Nanobody mutants against a Commensalibacter gp18 domain protein

Our target is a Commensalibacter protein containing a cyanophage baseplate Pam3 plug gp18 domain. The site combines largely hydrophobic strands with arginine-bearing loops and both ends of the chain.

Here is the target, possibly one domain of the full protein: MQLIQISPIEAQQFILTLEGMDYRFRLLDRGNVGVFLDVYYGAVPLLTGILCLDRVRLIRSAYLEFPGDLMFVDQQGFNHPSYKDFGNRYLLYYLESGIDDGIGI

And here is our starting nanobody: QLQLVESGGGLVQAGGSMRLSCAASGFTSITFMGWHRQAPGKQRELVAKIGTDITAYDDSVKGRFTISRDNTKNTVYLQMNSLKVEDTAVYYCAAERFRGPVLYNYWGQGTQVTVSS

Computed backbone of the complex, before any changes:
């Protein structure tokens, strides 16, 4: 898994090049409603309004052709992310395809 | 069944050293392993965490504690040097792995570390 650099600001966009393709992401902190992610390919919205929860994969099966997934992790506890501590306490990870999703037992 | 088995806790004098070990069994994969501690009257807090691309320490232990991981054994170690009375706590091993879309945390039973002056 790889760390995505993000800034401690309420709204931002960034691009990830994944398997030779450029995906654009919009990250928006809506205060007490939560932090939301939108995903685009070029001008095409692929997914919008994804609620960012701590330790929960953001895309999952909502767009099966996306190469991997994204996840916020609170480095100091189990709180959901907020913009003031992006990049320090609340880290955004890119999860490569094929990360084992658990369980056997 | 999933298990975290801790060892190495006990009583030590201030300025001394101690090494904690935690072995994980039954996990198909582990994303993070680490140590948390809970002192009397306080909340459980992170001490150190290790994963493929990250090693993190609480500020109060930087330079004194070292976390390491043997991925071939799914084992994590905490080397604690220059121990202080304020390091007295129950130390919990933690492992984090995916279960579906969620990264779940699993706890060991805890081991008491007591630092006497």
């Amino acid at each position: 898994m790889q760390l995505i650099q993000i800034s401690p600001i309420e709204a931002q966009q960034f691009i990830l090049t994944l398997e030779g393709m450029d995906y654009r992401f919009r990250l928006l902190d809506r205060g007490n409603v939560g932090v939301f992610l939108d995903v685009y390919y070029g001008a095409v919205p692929l997914l919008t309004g994804i609620l960012c929860l701590d330790r929960v994969r953001l895309i999952r099966s909502a767009y099966l052709e996306f190469p991997g997934d994204l996840m916020f992790v609170d480095q100091q506890g189990f709180n959901h992310p907020s913009y003031k501590d992006f990049g320090n306490r609340y880290l955004l990870y890119y999860l490569e395809s094929g990360i084992d999703d658990g369980i056997g037992i | 069944q999933l298990q975290l088995v801790e060892s190495g806790g006990g009583l030590v004098q201030a300025g001394g050293s101690m090494r904690l070990s935690c072995a994980a069994s039954g996990f198909t994969s582990i994303t993070f392993m680490g140590w948390h501690r809970q002192a009397p009257g306080k909340q459980r807090e992170l001490v150190a965490k290790i994963g493929t691309d990250i090693t993190a320490y609480d500020d109060s232990v930087k330079g004194r504690f070292t976390i390491s991981r043997d991925n071939t054994k799914n084992t994590v170690y905490l080397q604690m040097n220059s121990l202080k009375v304020e390091d007295t706590a129950v130390y919990y091993c933690a492992a984090e792995r995916f279960r579906g879309p969620v990264l779940y945390n699993y706890w060991g039973q805890g081991t008491q570390v007591t630092v006497s002056s």

Every structure and effect we discuss comes from computer prediction, not from measurement. Each mutant is built on and compared with the template, meaning the best design so far.

1. We begin in CDR3 with L to H at position 103. The leucine lies against target R55 and M71, and its backbone hydrogen-bonds to that of R55. Predicted affinity falls. The mutant cannot be placed reliably, but a polar ring probably suits this greasy contact less well.

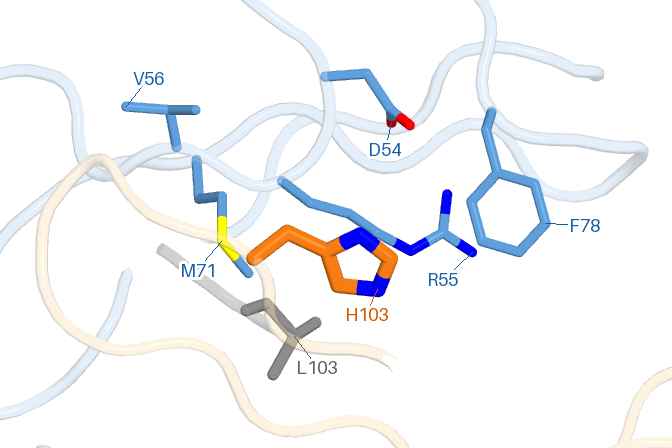
L to H at 103, overlaid on the template's pose near target R55 and M71, with the old side chain gray, the new orange and the target blue. Dashes in these pictures mark polar contacts in a single prediction; the text goes by what most predictions agree on, which may be fewer bonds.

2. Next is F to Y at position 98, where the phenylalanine nestles among target M71, L95, I99 and D101. This mutant ranks lower. Its binding geometry is uncertain, though the added hydroxyl may be costly to bury among mostly nonpolar neighbours.

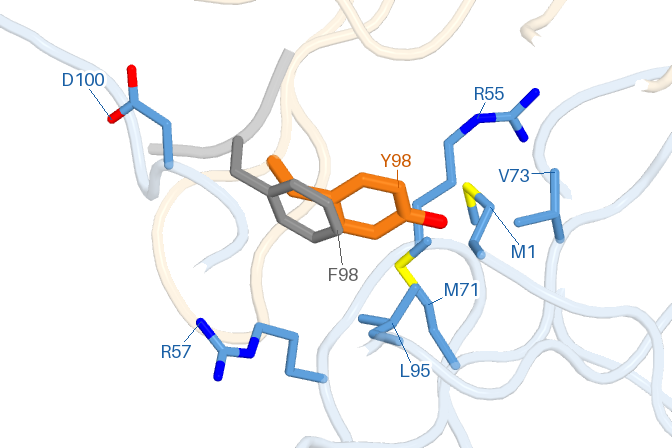
F to Y at 98, overlaid on the template's pose, with target M71, V73 and L95.

3. Now take R to S at position 99 and N to D at 105. The arginine pairs backbones with target D101, while the asparagine touches target F78. Predicted binding is weaker. No dependable structure emerges; a charge beside F78 could be unfavorable, but either mutation may be responsible.

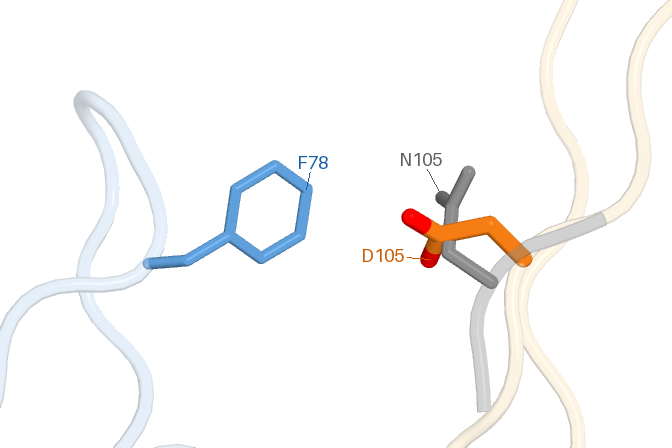
N to D at 105, beside target F78.

4. Here I to M at position 54 joins F to Y at 98. The isoleucine, in CDR2, touches target Q75, and the phenylalanine sits against target M71 and L95. We get a predicted loss, with no clear placement. Tyrosine already ranks lower alone, so we learn little about methionine.

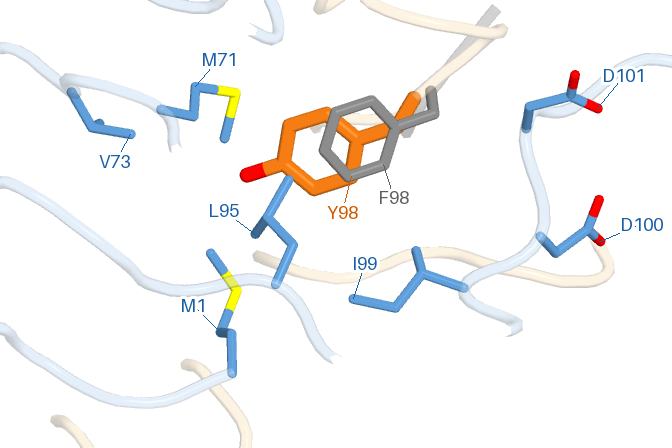
F to Y at 98, overlaid on the template's pose, with target M71, L95 and I99.

5. This mutant combines T to V at position 28, I to L at 54 and R to Y at 99. The old residues contact target D100, Q75 and D101, respectively. Predicted affinity drops. Valine cannot make threonine's side-chain hydrogen bond, but without a trustworthy structure the cause stays open.

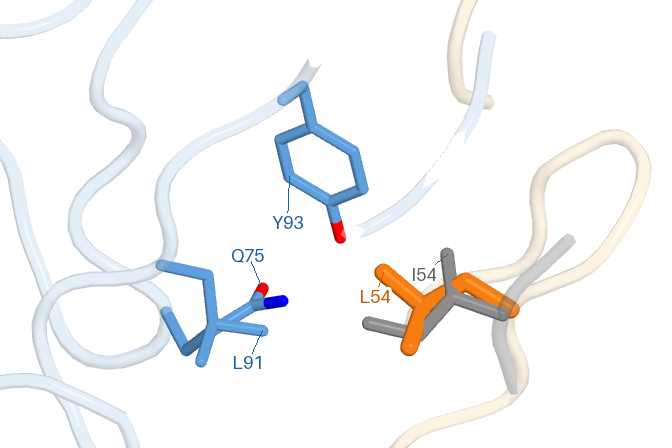
I to L at 54, overlaid on the template's pose, with target Q75, L91 and Y93.

6. Consider I to R at position 54, A to L at 56 and P to G at 101. The isoleucine meets target Q75, the alanine has no lasting partner, and the proline pairs backbones with target R57 while touching R60. The mutant ranks lower, and its position is unresolved. Glycine may loosen CDR3, although the CDR2 mutations could matter as much.

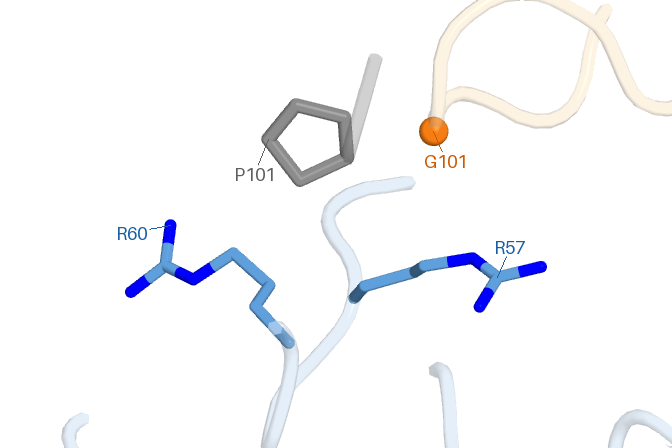
P to G at 101, with target R57 and R60.

7. Now we have D to G at position 53, P to D at 101 and N to P at 105. The old aspartate grazes target M1 and Q2, the proline meets R57 and R60, and the asparagine meets F78. Predicted affinity rises sharply, and this becomes the template. Binder D101 keeps the backbone bond and lies against both arginines, while binder P105 rests on F78. Elsewhere, binder T52 and I54 reach target M1 and Y93, while binder S29 loses a hydrogen bond and F32 leaves target V73. Charge complementarity and a stiffer loop at 105 are plausible reasons, but no mutation is isolated.

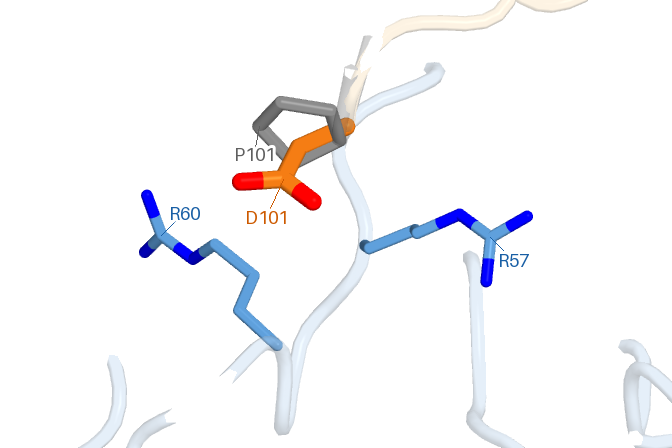
P to D at 101, with target R57 and R60.

8. Next come I to L at position 54 and G to V at 100. The isoleucine rests on target Y93, and the glycine skims target R57 and D101. Predicted binding is much weaker, with no reliable complex to inspect. Leucine's different shape may fit poorly, or branched valine may strain the CDR3 backbone.

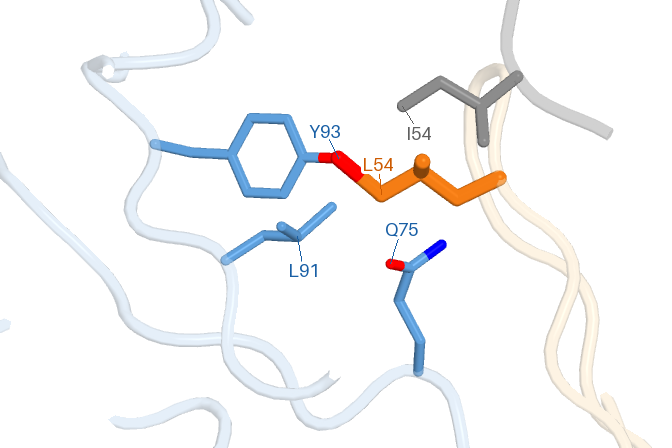
I to L at 54, with target Q75, L91 and Y93.

9. We pair T to L at position 31, in CDR1, with R to E at 97. The threonine only brushes target M1, and the arginine hydrogen-bonds to the backbone of target G102. The result is a predicted gain, and both mutations enter the template. Binder L31 settles against target M1, L95 and I99, while E97 finds no stable partner. The nanobody shifts, so its T52 pairs backbones with target M1 and its W107 leaves target F78. Fuller hydrophobic packing probably helps, though we cannot separate the two mutations.

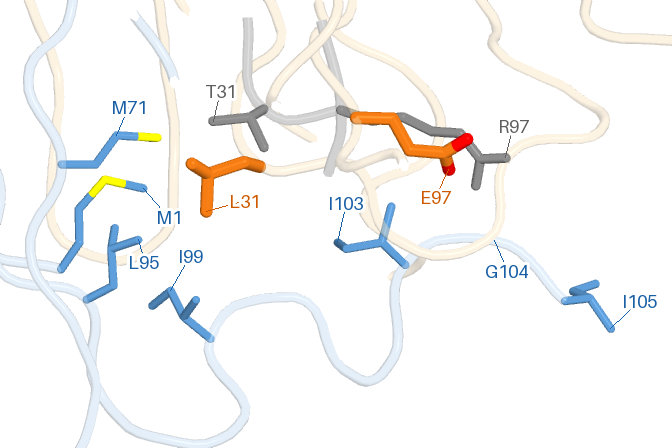
T to L at 31 and R to E at 97, with target M1, L95, I99 and I103.

10. Take T to F at position 28, V to I at 102 and L to M at 103. The threonine grazes the target's tail, the valine grazes R55 and V56, and the leucine holds R55 and M71. Predicted affinity is essentially unchanged, so the template stays. Methionine preserves leucine's contacts and adds target V73, binder L31 loses target L95, and the other two positions remain peripheral. A flexible nonpolar chain appears acceptable at 103.

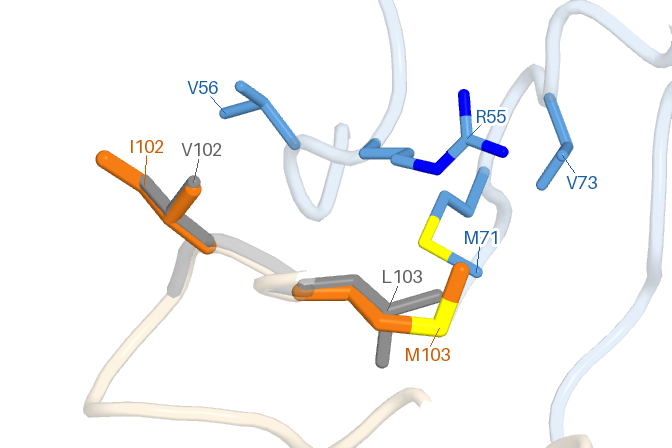
L to M at 103 and V to I at 102, with target R55, V56, M71 and V73.

11. Now comes A to I at position 56, where the alanine makes no consistent contact. The mutant ranks higher and becomes the template. Isoleucine reaches target Y93, although binder I54 gives up target Q2. The larger side chain likely covers aromatic surface that alanine cannot reach.

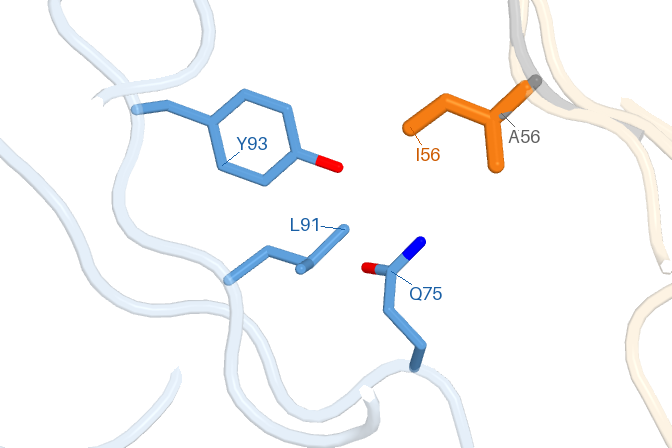
A to I at 56, with target Q75, L91 and Y93.

12. We turn to S to K at position 29. The serine touches target D100 and hydrogen-bonds to its backbone. Predicted binding holds about level, and serine is retained. Lysine keeps the contact without the bond; perhaps attraction to the aspartate compensates.

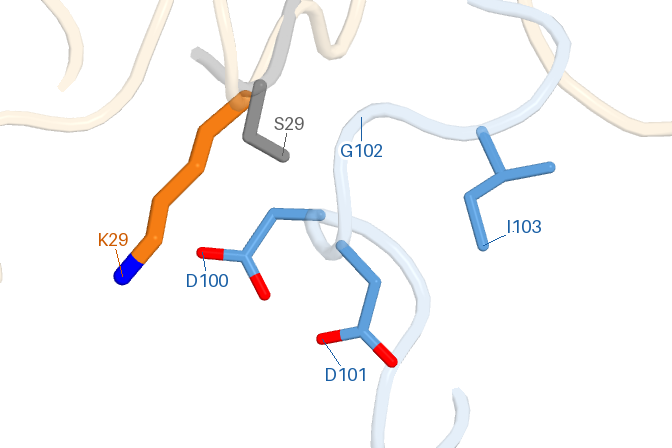
S to K at 29, with target D100, D101, G102 and I103.

13. Here are T to D at position 52 and E to Y at 96. The threonine pairs backbones with target M1 and touches I99, while the glutamate forms a salt bridge with target R55. There is a large predicted loss. Binder D52 still bonds to M1 but sits near the target's own E96, and the tyrosine has no steady partner. Binder I54 and I56 also lose target L3 and Y93, respectively. Charge repulsion and the missing salt bridge could both contribute.

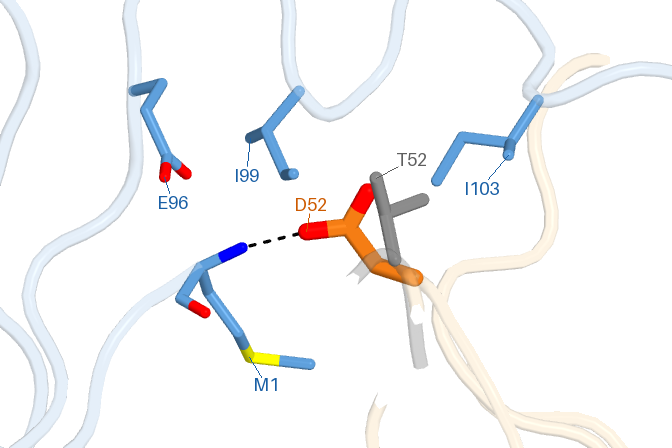
T to D at 52, with target M1, E96, I99 and I103.

14. Next is G to K at position 100, where the glycine just brushes target R57. The ranking hardly moves, and the template keeps glycine. Lysine makes the same glancing contact, suggesting that a long, unbranched side chain can point away into solvent.

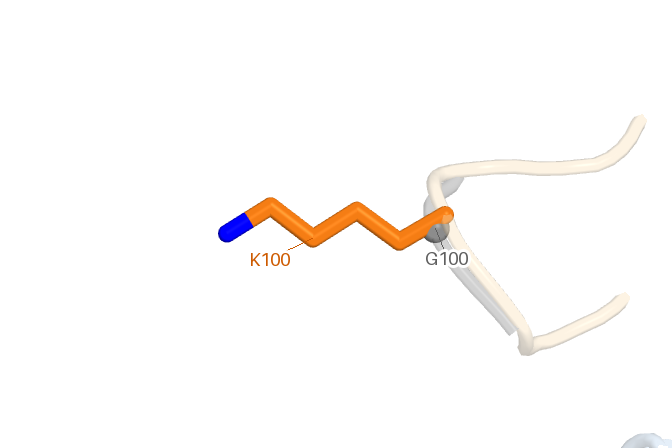
G to K at 100, with no target residue near enough to draw.

15. This mutant carries G to L at position 53, I to V at 54 and L to K at 103. The glycine skims target M1, the isoleucine lies among M1, L3 and Y93, and the leucine contacts R55 and M71. Predicted affinity falls steeply. Lacking a credible arrangement, we can only suspect crowding at 53, reduced packing at 54, or repulsion between lysine and target R55.

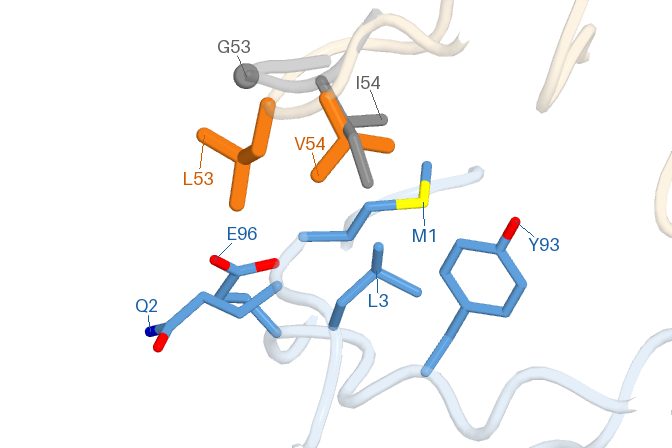
I to V at 54 and G to L at 53, overlaid on the template's pose, with target M1, L3 and Y93.

16. Now consider I to G at position 54 alone, at the same contact with target M1, L3 and Y93. This ranks far lower. Glycine makes no lasting contact, binder T52 loses target M1 and I99, and binder I56 loses Y93. The isoleucine seems to anchor this whole stretch of CDR2.

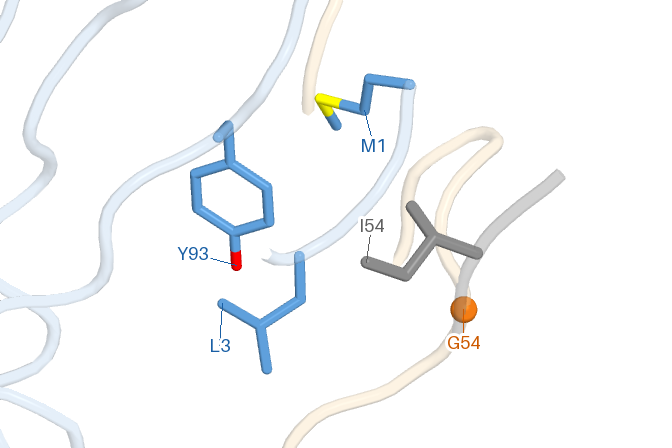
I to G at 54, with target M1, L3 and Y93.

The best design overall is mutant 11, with predicted binding far stronger than the start's. It carries the new residues L31, G53, I56, E97, D101 and P105, and its interface is modelled with confidence.

Its sequence is: QLQLVESGGGLVQAGGSMRLSCAASGFTSILFMGWHRQAPGKQRELVAKIGTGITIYDDSVKGRFTISRDNTKNTVYLQMNSLKVEDTAVYYCAAEEFRGDVLYPYWGQGTQVTVSS

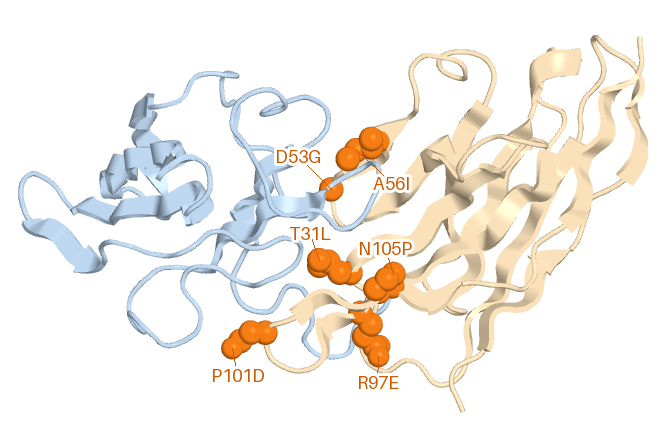
The final complex, with the target pale blue, the binder pale orange and side chains that differ from the start as orange spheres.

So what does this target want? The predictions favor hydrophobic cover for its strands and N-terminus. Binder I54 sits against target M1, L3 and Y93, and binder I56 joins it on Y93; both have support from single mutations. So do binder F98, on target M71 and L95, and binder L103, on target R55 and M71, where methionine also seems tolerated. Binder L31 and P105 add nonpolar contacts, though their evidence comes from combined mutations.

Around that core, the predictions favor acids facing the target's arginines, with binder E96 at R55 and binder D101 at R57 and R60. Backbone hydrogen bonds tie binder positions 52, 101 and 103 to target M1, R57 and R55. Binder positions 29 and 100 accept lysine without evident benefit. The predictions argue against removing the side chain at 54, adding a hydroxyl at 98 or making 103 polar, and, less separably, against an acid at 52 or giving up the salt bridge at 96.